Client: The target is a STAS/SEC14 domain-containing protein from a Caldilineaceae bacterium.

Target sequence: MTTIQLQAEVSLADLLQGVQHLDSSSLEQFADEVMLLRAKRRAPSLSTAETDLLREINQGLPESTRLRFRDLKGKRDAATLTPAEHEELLAIIEQVEMRDVERLQALTKLAAIRNVSVRQLMHQLGLLPKHHE

Starting nanobody, numbered sequentially: QVQLQESGGGLVQAGDSLRLSCTTSGSISSNALIGWFRQAPGEEREFGASITRRGYTLYADSVKGRFTISRDNAKNTVYLQMNSLKAEDTAVYYCAAISSFLSRSNLLELYWGQGTQVTVSS

Consultant: Every structure and outcome here is a computed prediction, untested by experiment.

Client: The first mutant is Thr52Arg, in the binder's CDR2. It and the starting design are predicted to bind about equally: true or false?

Consultant: False; it is predicted to bind worse. Thr52 rests against the target's Glu97, whereas the mutant has no reliable bound position. Arginine might seem to suit an acidic neighbour, but it may be too long to fit here.

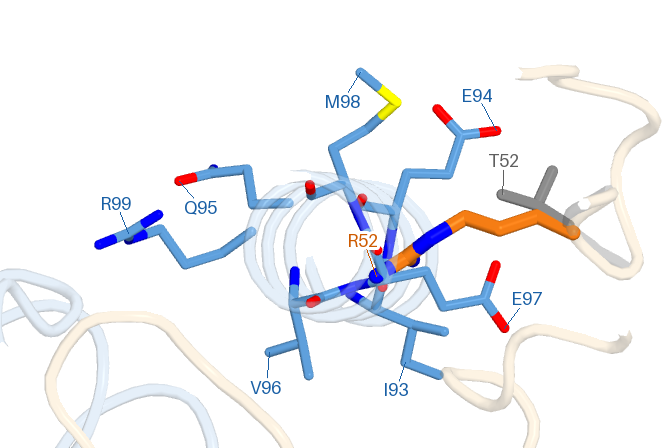
Thr52Arg, overlaid on the earlier pose near target Glu94, Glu97 and Met98, with the old side chain gray, the new one orange and target residues blue. Only one of the repeated predictions is pictured each time, with dashes for its possible hydrogen bonds; a bond that most other predictions lack is treated as absent in the text.

Client: Leu108Glu, in CDR3, would impair recognition of the target. True?

Consultant: True, as modelled. Leu108 lies against the target's Arg103 and Met122, and their neighbour Leu127 shares a backbone hydrogen bond with it. With glutamate the placement becomes uncertain, probably because this largely nonpolar spot accommodates a charge poorly.

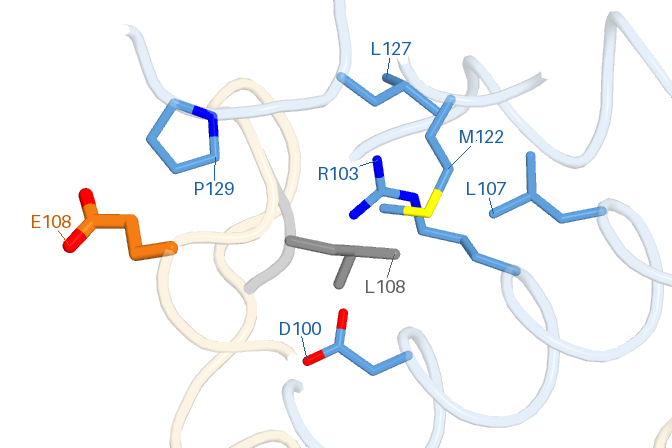
Leu108Glu, overlaid on the earlier pose near target Arg103, Met122 and Leu127.

Client: Is the CDR3 mutant Glu109Asn a stronger binder?

Consultant: Yes, it is predicted to be stronger. Glutamate sits against the target's Pro129, which asparagine only grazes. Other contacts rearrange: binder Phe47 and Ser50 reach target Val101, while binder Leu58 leaves it. Shedding a negative charge may help, though the contacts offer no clear explanation. This mutant becomes the working design.

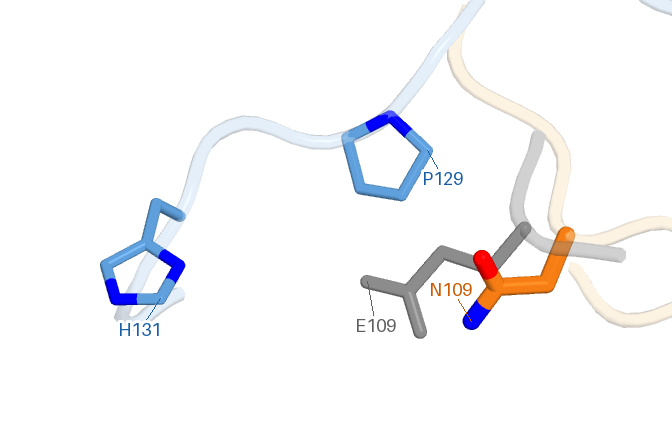
Glu109Asn beside target Pro129 and His131.

Client: How does Leu110Ala, in CDR3, affect predicted binding?

Consultant: Negatively. Leucine covers the target's Leu104 and Met122, while alanine just brushes target Arg119. A lone methyl group is probably too short to fill that hydrophobic patch.

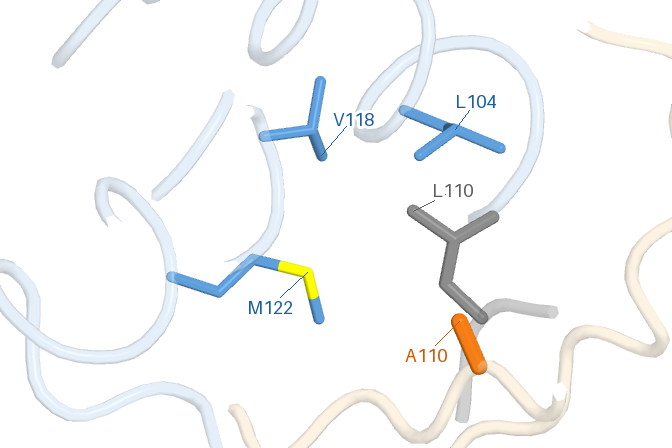
Leu110Ala beside target Leu104, Val118 and Met122.

Client: Does Leu33Arg, in CDR1, make this a better binder?

Consultant: No, a worse one by prediction. Leucine fits against the target's Glu97 and Val101. Arginine only skims target Glu97 and Asp100, and binder Arg54 loses its salt bridge to target Glu87. Nearby acids apparently cannot make up for the lost nonpolar fit.

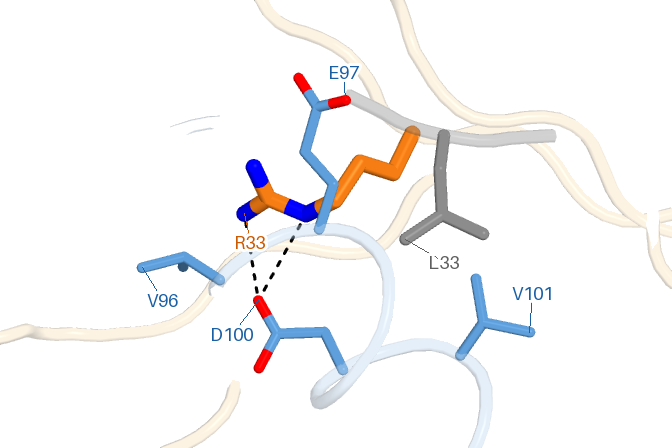
Leu33Arg beside target Glu97, Asp100 and Val101.

Client: True or false: the CDR3 mutant Leu108Tyr and the working design bind about equally?

Consultant: False; its computed binding is far worse. In the working design, Leu108 touches the target's Asp100 and Met122 and keeps its backbone bond to target Leu127. Tyrosine leaves no dependable pose. Together with the glutamate result, this suggests a site suited to leucine's size and nonpolar character.

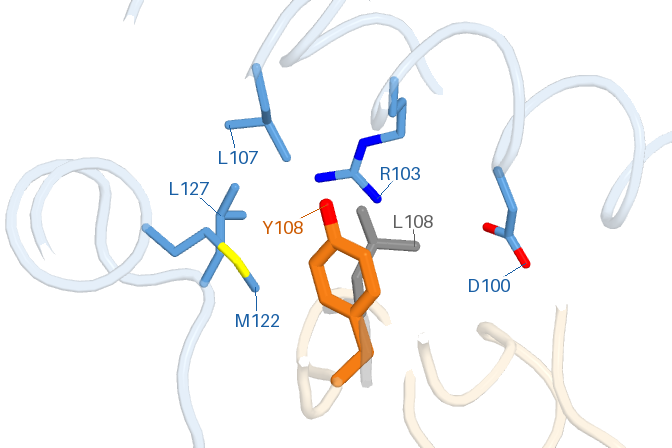
Leu108Tyr beside target Asp100, Met122 and Leu127.

Client: Suppose I say Asn106Gln, also in CDR3, would impair recognition. Is that true?

Consultant: Not true; predicted recognition holds steady. Both residues make a backbone hydrogen bond to the target's Arg103. The longer amide gives up contact with target Leu127 but bonds to the backbone of target Asn58, seemingly an even trade. The working design keeps Asn106.

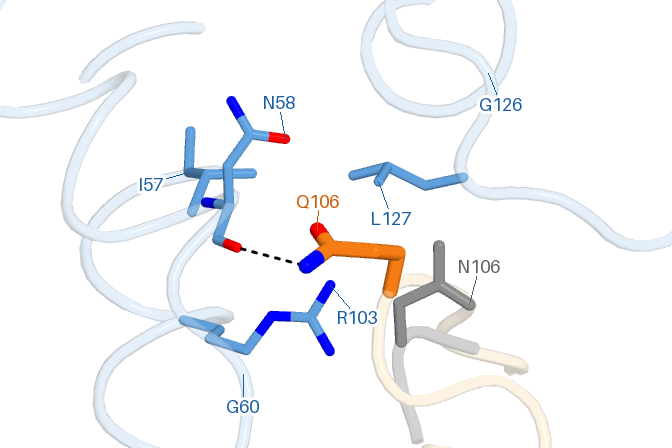
Asn106Gln beside target Asn58, Arg103 and Leu127.

Client: Next door, does Leu107Phe give a stronger binder?

Consultant: No, it is expected to be weaker. Leucine touches the target's Leu127, and the ring adds target Leu128 and Pro129. However, binder Phe47 and Ser50 both come off target Val101. A local gain may be outweighed by disturbed packing elsewhere.

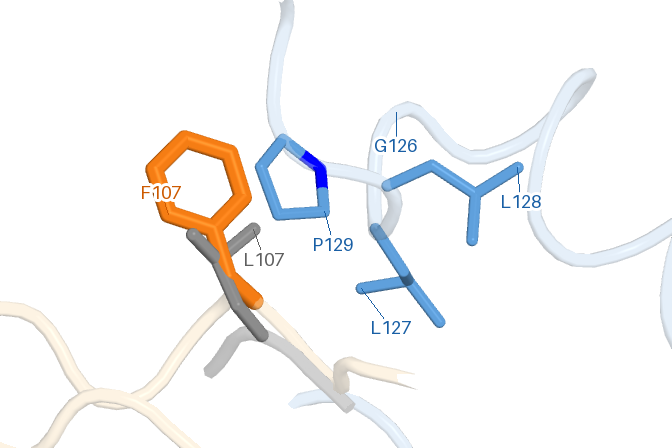
Leu107Phe beside target Leu127, Leu128 and Pro129.

Client: What is the predicted effect of Arg53Asn, in CDR2?

Consultant: Negative. The backbone hydrogen bond to the target's Glu97 survives, so the direct contact doesn't explain it. The cost may be indirect: despite some new contacts elsewhere, binder Phe47 loses target Val101 and Gln105.

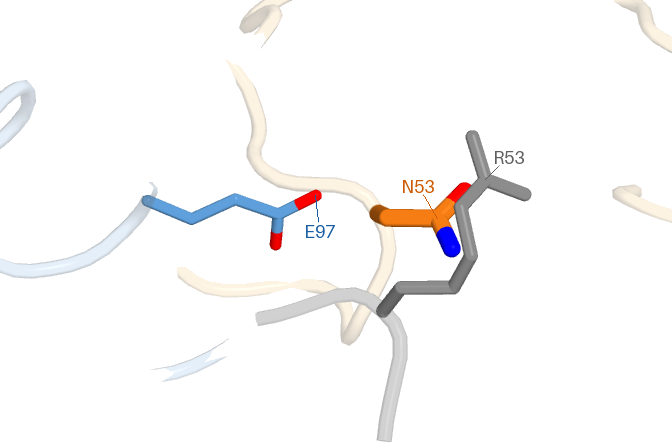
Arg53Asn beside target Glu97.

Client: Does the CDR3 mutation Ser100Asn improve the binder?

Consultant: No, it worsens modelled binding. Serine hydrogen-bonds to the target's Asp100, while asparagine finds no lasting partner. Binder Phe101 and Leu102 also lose target Pro129 and Phe69, respectively. The small hydroxyl probably helps seat this stretch of loop.

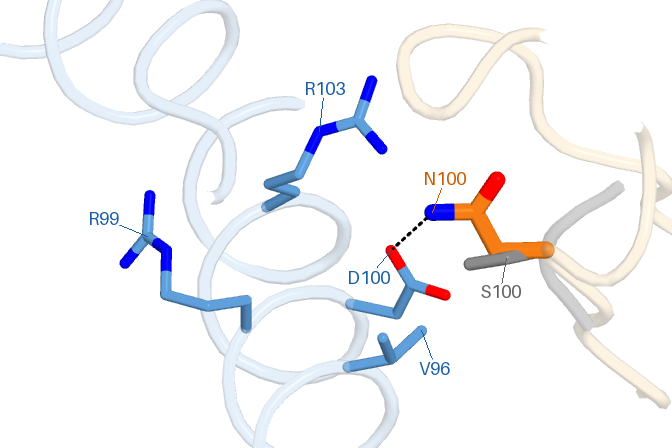
Ser100Asn beside target Val96, Asp100 and Arg103.

Client: My claim is that Thr52His, in CDR2, binds about as well as the working design. True or false?

Consultant: True, according to the prediction. Threonine leans on the target's Glu97; histidine does too, adding a hydrogen bond to it and a contact with target Val101. But the pose shifts, and binder Phe37 loses target Leu104 and Thr108. Gains and losses seem to cancel, and Thr52 stays.

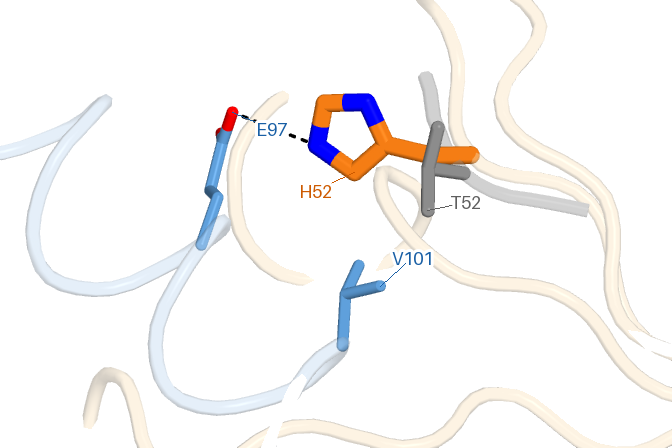
Thr52His near target Glu97 and Val101, with the old binder overlaid on the new pose.

Client: Asn31Tyr, in CDR1, would impair recognition. True?

Consultant: True; predicted recognition is severely impaired. Asn31 has no consistent contact with the target, yet with tyrosine the binder cannot be placed with confidence. Contacts don't account for this; the large ring might crowd the interface or reshape the loop.

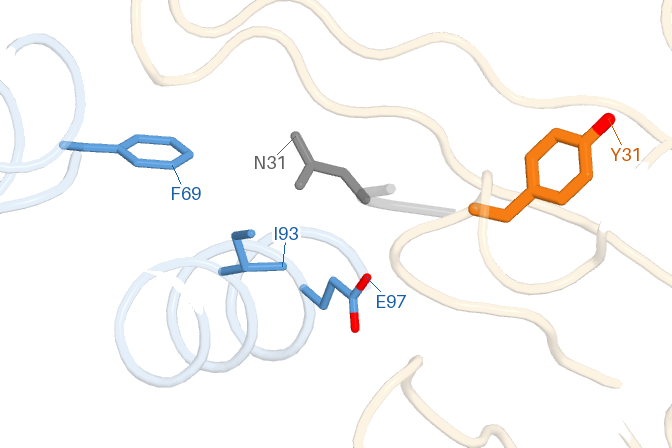
Asn31Tyr, overlaid on the earlier pose near target Phe69, Ile93 and Glu97.

Client: Is the CDR2 mutant Arg54Gly a stronger binder?

Consultant: No, it is computed to be weaker. Arginine forms a salt bridge with the target's Glu87 and lies along target Leu90. Glycine keeps neither and hardly reaches target Glu97. Losing both the charge pair and the long side chain is the likely cause.

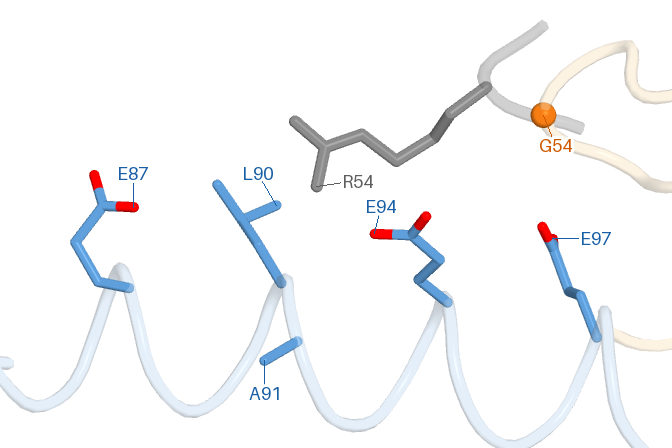
Arg54Gly beside target Glu87, Leu90 and Glu97.

Client: Give me a verdict on the expected effect on binding of Ser50Tyr, in CDR2.

Consultant: Negative. Serine touches the target's Val101, and tyrosine adds target Met98, but binder Phe37 loses target Thr108. The bulky ring may prop the neighbouring framework away from the target helix.

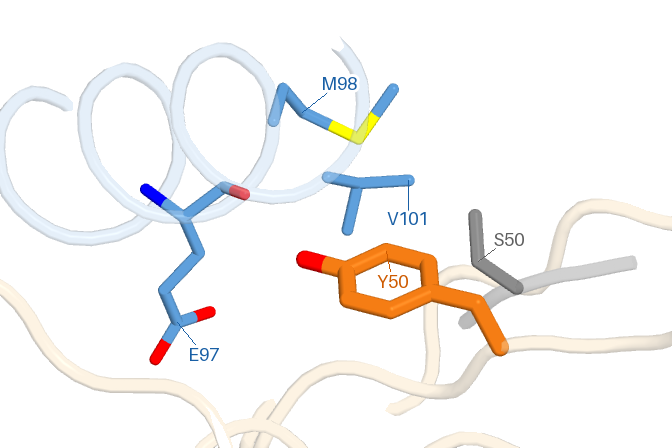
Ser50Tyr beside target Glu97, Met98 and Val101.

Client: Does Tyr56Arg, also in CDR2, make a better binder?

Consultant: Yes, it is predicted to. Tyrosine contacts the target's Met98; arginine keeps that and extends to target Glu94. Binder Arg54 also gains a salt bridge to that glutamate. Positive charge plausibly suits this acidic stretch, although binder Arg104 now sits near the like-charged target Arg70. The working design now carries Tyr56Arg+Glu109Asn.

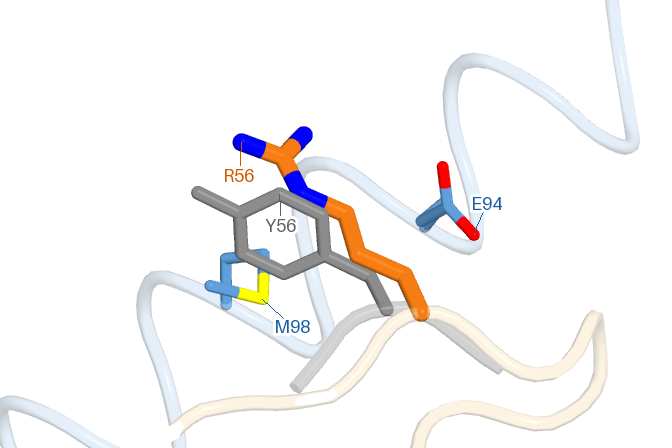
Tyr56Arg beside target Glu94 and Met98.

Client: The CDR3 mutant Leu110Val and this working design bind about equally. True or false?

Consultant: False; the mutant is modelled to bind better. Valine drops leucine's backbone hydrogen bond to the target's Arg119 but, unlike alanine, still covers target Leu104 and Met122. The close approach of binder Arg104 to target Arg70 also disappears. Retained packing with less repulsion may explain the gain. Leu110Val joins the working design.

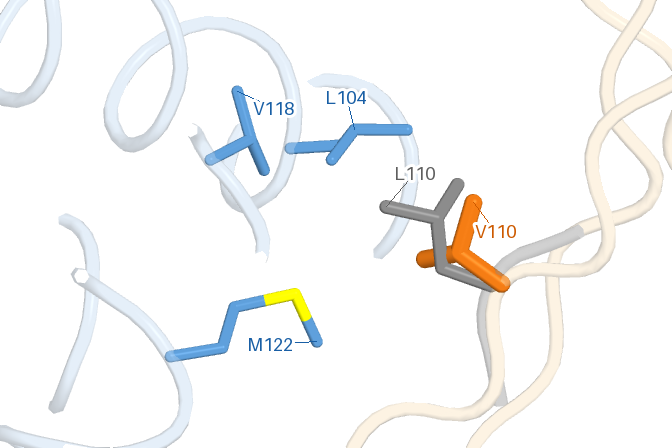
Leu110Val beside target Leu104, Val118 and Met122.

Client: Is it true that Ser99Ala, in CDR3, would impair recognition?

Consultant: No; computed recognition stays about level. Serine only grazes the target's Asp100, and alanine has no regular contact, so the hydroxyl seems to matter little. Binder Trp112 gains target Thr108, while binder Ile98 loses target Asp100, among other changes. Ser99 is kept.

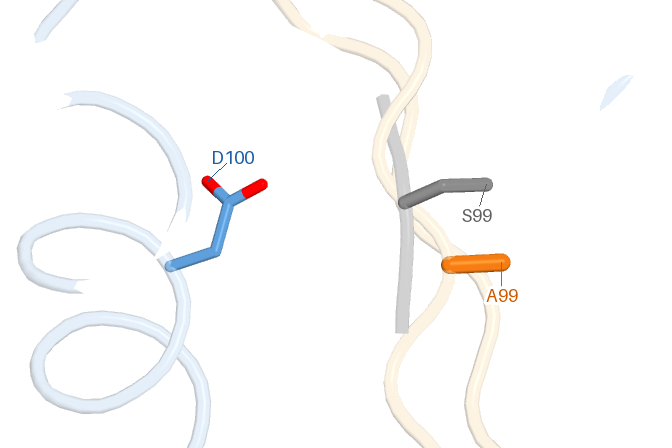
Ser99Ala beside target Asp100.

Client: Is Ser50Pro, in CDR2, a stronger binder?

Consultant: No, it is predicted to be far weaker. Proline meets the target's Val101 as serine does, but binder Phe37 loses target Thr108, and binder Arg54 loses its bridge to target Glu87. Proline restricts the backbone and lacks an amide hydrogen, so it may distort the strand supporting CDR2.

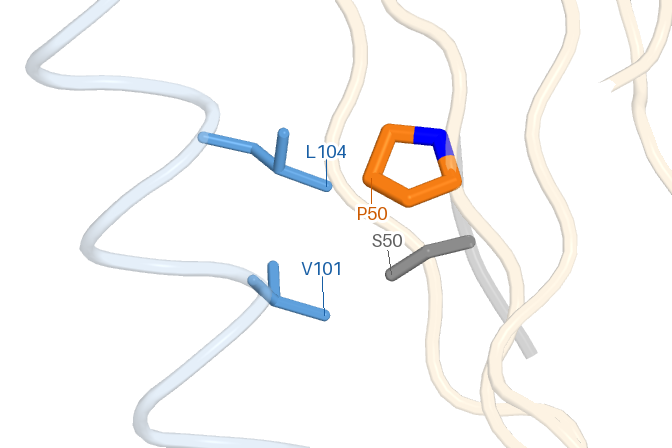
Ser50Pro beside target Val101 and Leu104.

Client: Which design comes out best overall?

Consultant: Tyr56Arg+Glu109Asn+Leu110Val, which is predicted to bind far better than the start and has a confidently modelled interface.

Its sequence: QVQLQESGGGLVQAGDSLRLSCTTSGSISSNALIGWFRQAPGEEREFGASITRRGRTLYADSVKGRFTISRDNAKNTVYLQMNSLKAEDTAVYYCAAISSFLSRSNLLNVYWGQGTQVTVSS

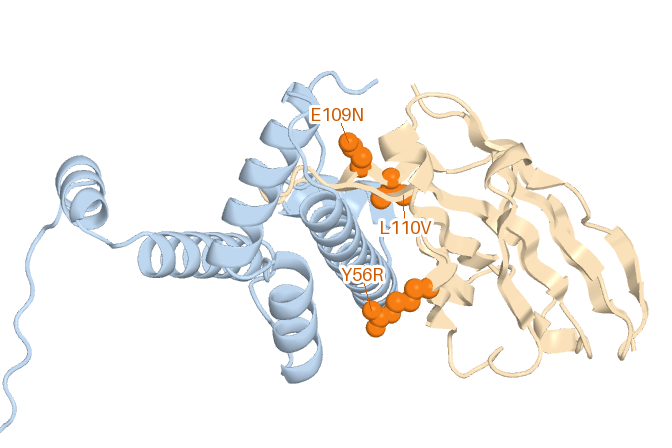
The final complex, with the target pale blue, the binder pale orange and the side chains of Tyr56Arg+Glu109Asn+Leu110Val as orange spheres.

Client: So what does this target want from a binder?

Consultant: The predictions favor closely fitted nonpolar side chains over its hydrophobic surface. Binder Leu33, Phe37 and Phe47 cover target Val101 and Leu104 between them, while binder Leu102 meets target Leu61, Phe69 and Val96. Binder Leu108 and Val110 share target Leu104 and Met122. At position 110, valine does better than leucine, and alanine worse.

Along the target's acidic stretch, they favor arginine at binder positions 54 and 56, with Arg54 bridging to target Glu87 and Glu94. They also favor keeping the hydrogen bonds from binder Ser100 to target Asp100 and from the backbone of binder Leu108 to target Leu127. On the binder, neutral asparagine beats glutamate at 109, while histidine at 52, alanine at 99 and glutamine at 106 are tolerated without gain.

Positive charge does not help everywhere: the predictions disfavor arginine at binder positions 33 and 52, though they also disfavor the replacements tried for Arg53 and Arg54. They argue against glutamate at 108, proline at 50, and aromatic bulk at 31, 50, 107 or 108. Extra contacts at one position appear worthwhile only when the rest of the interface stays seated.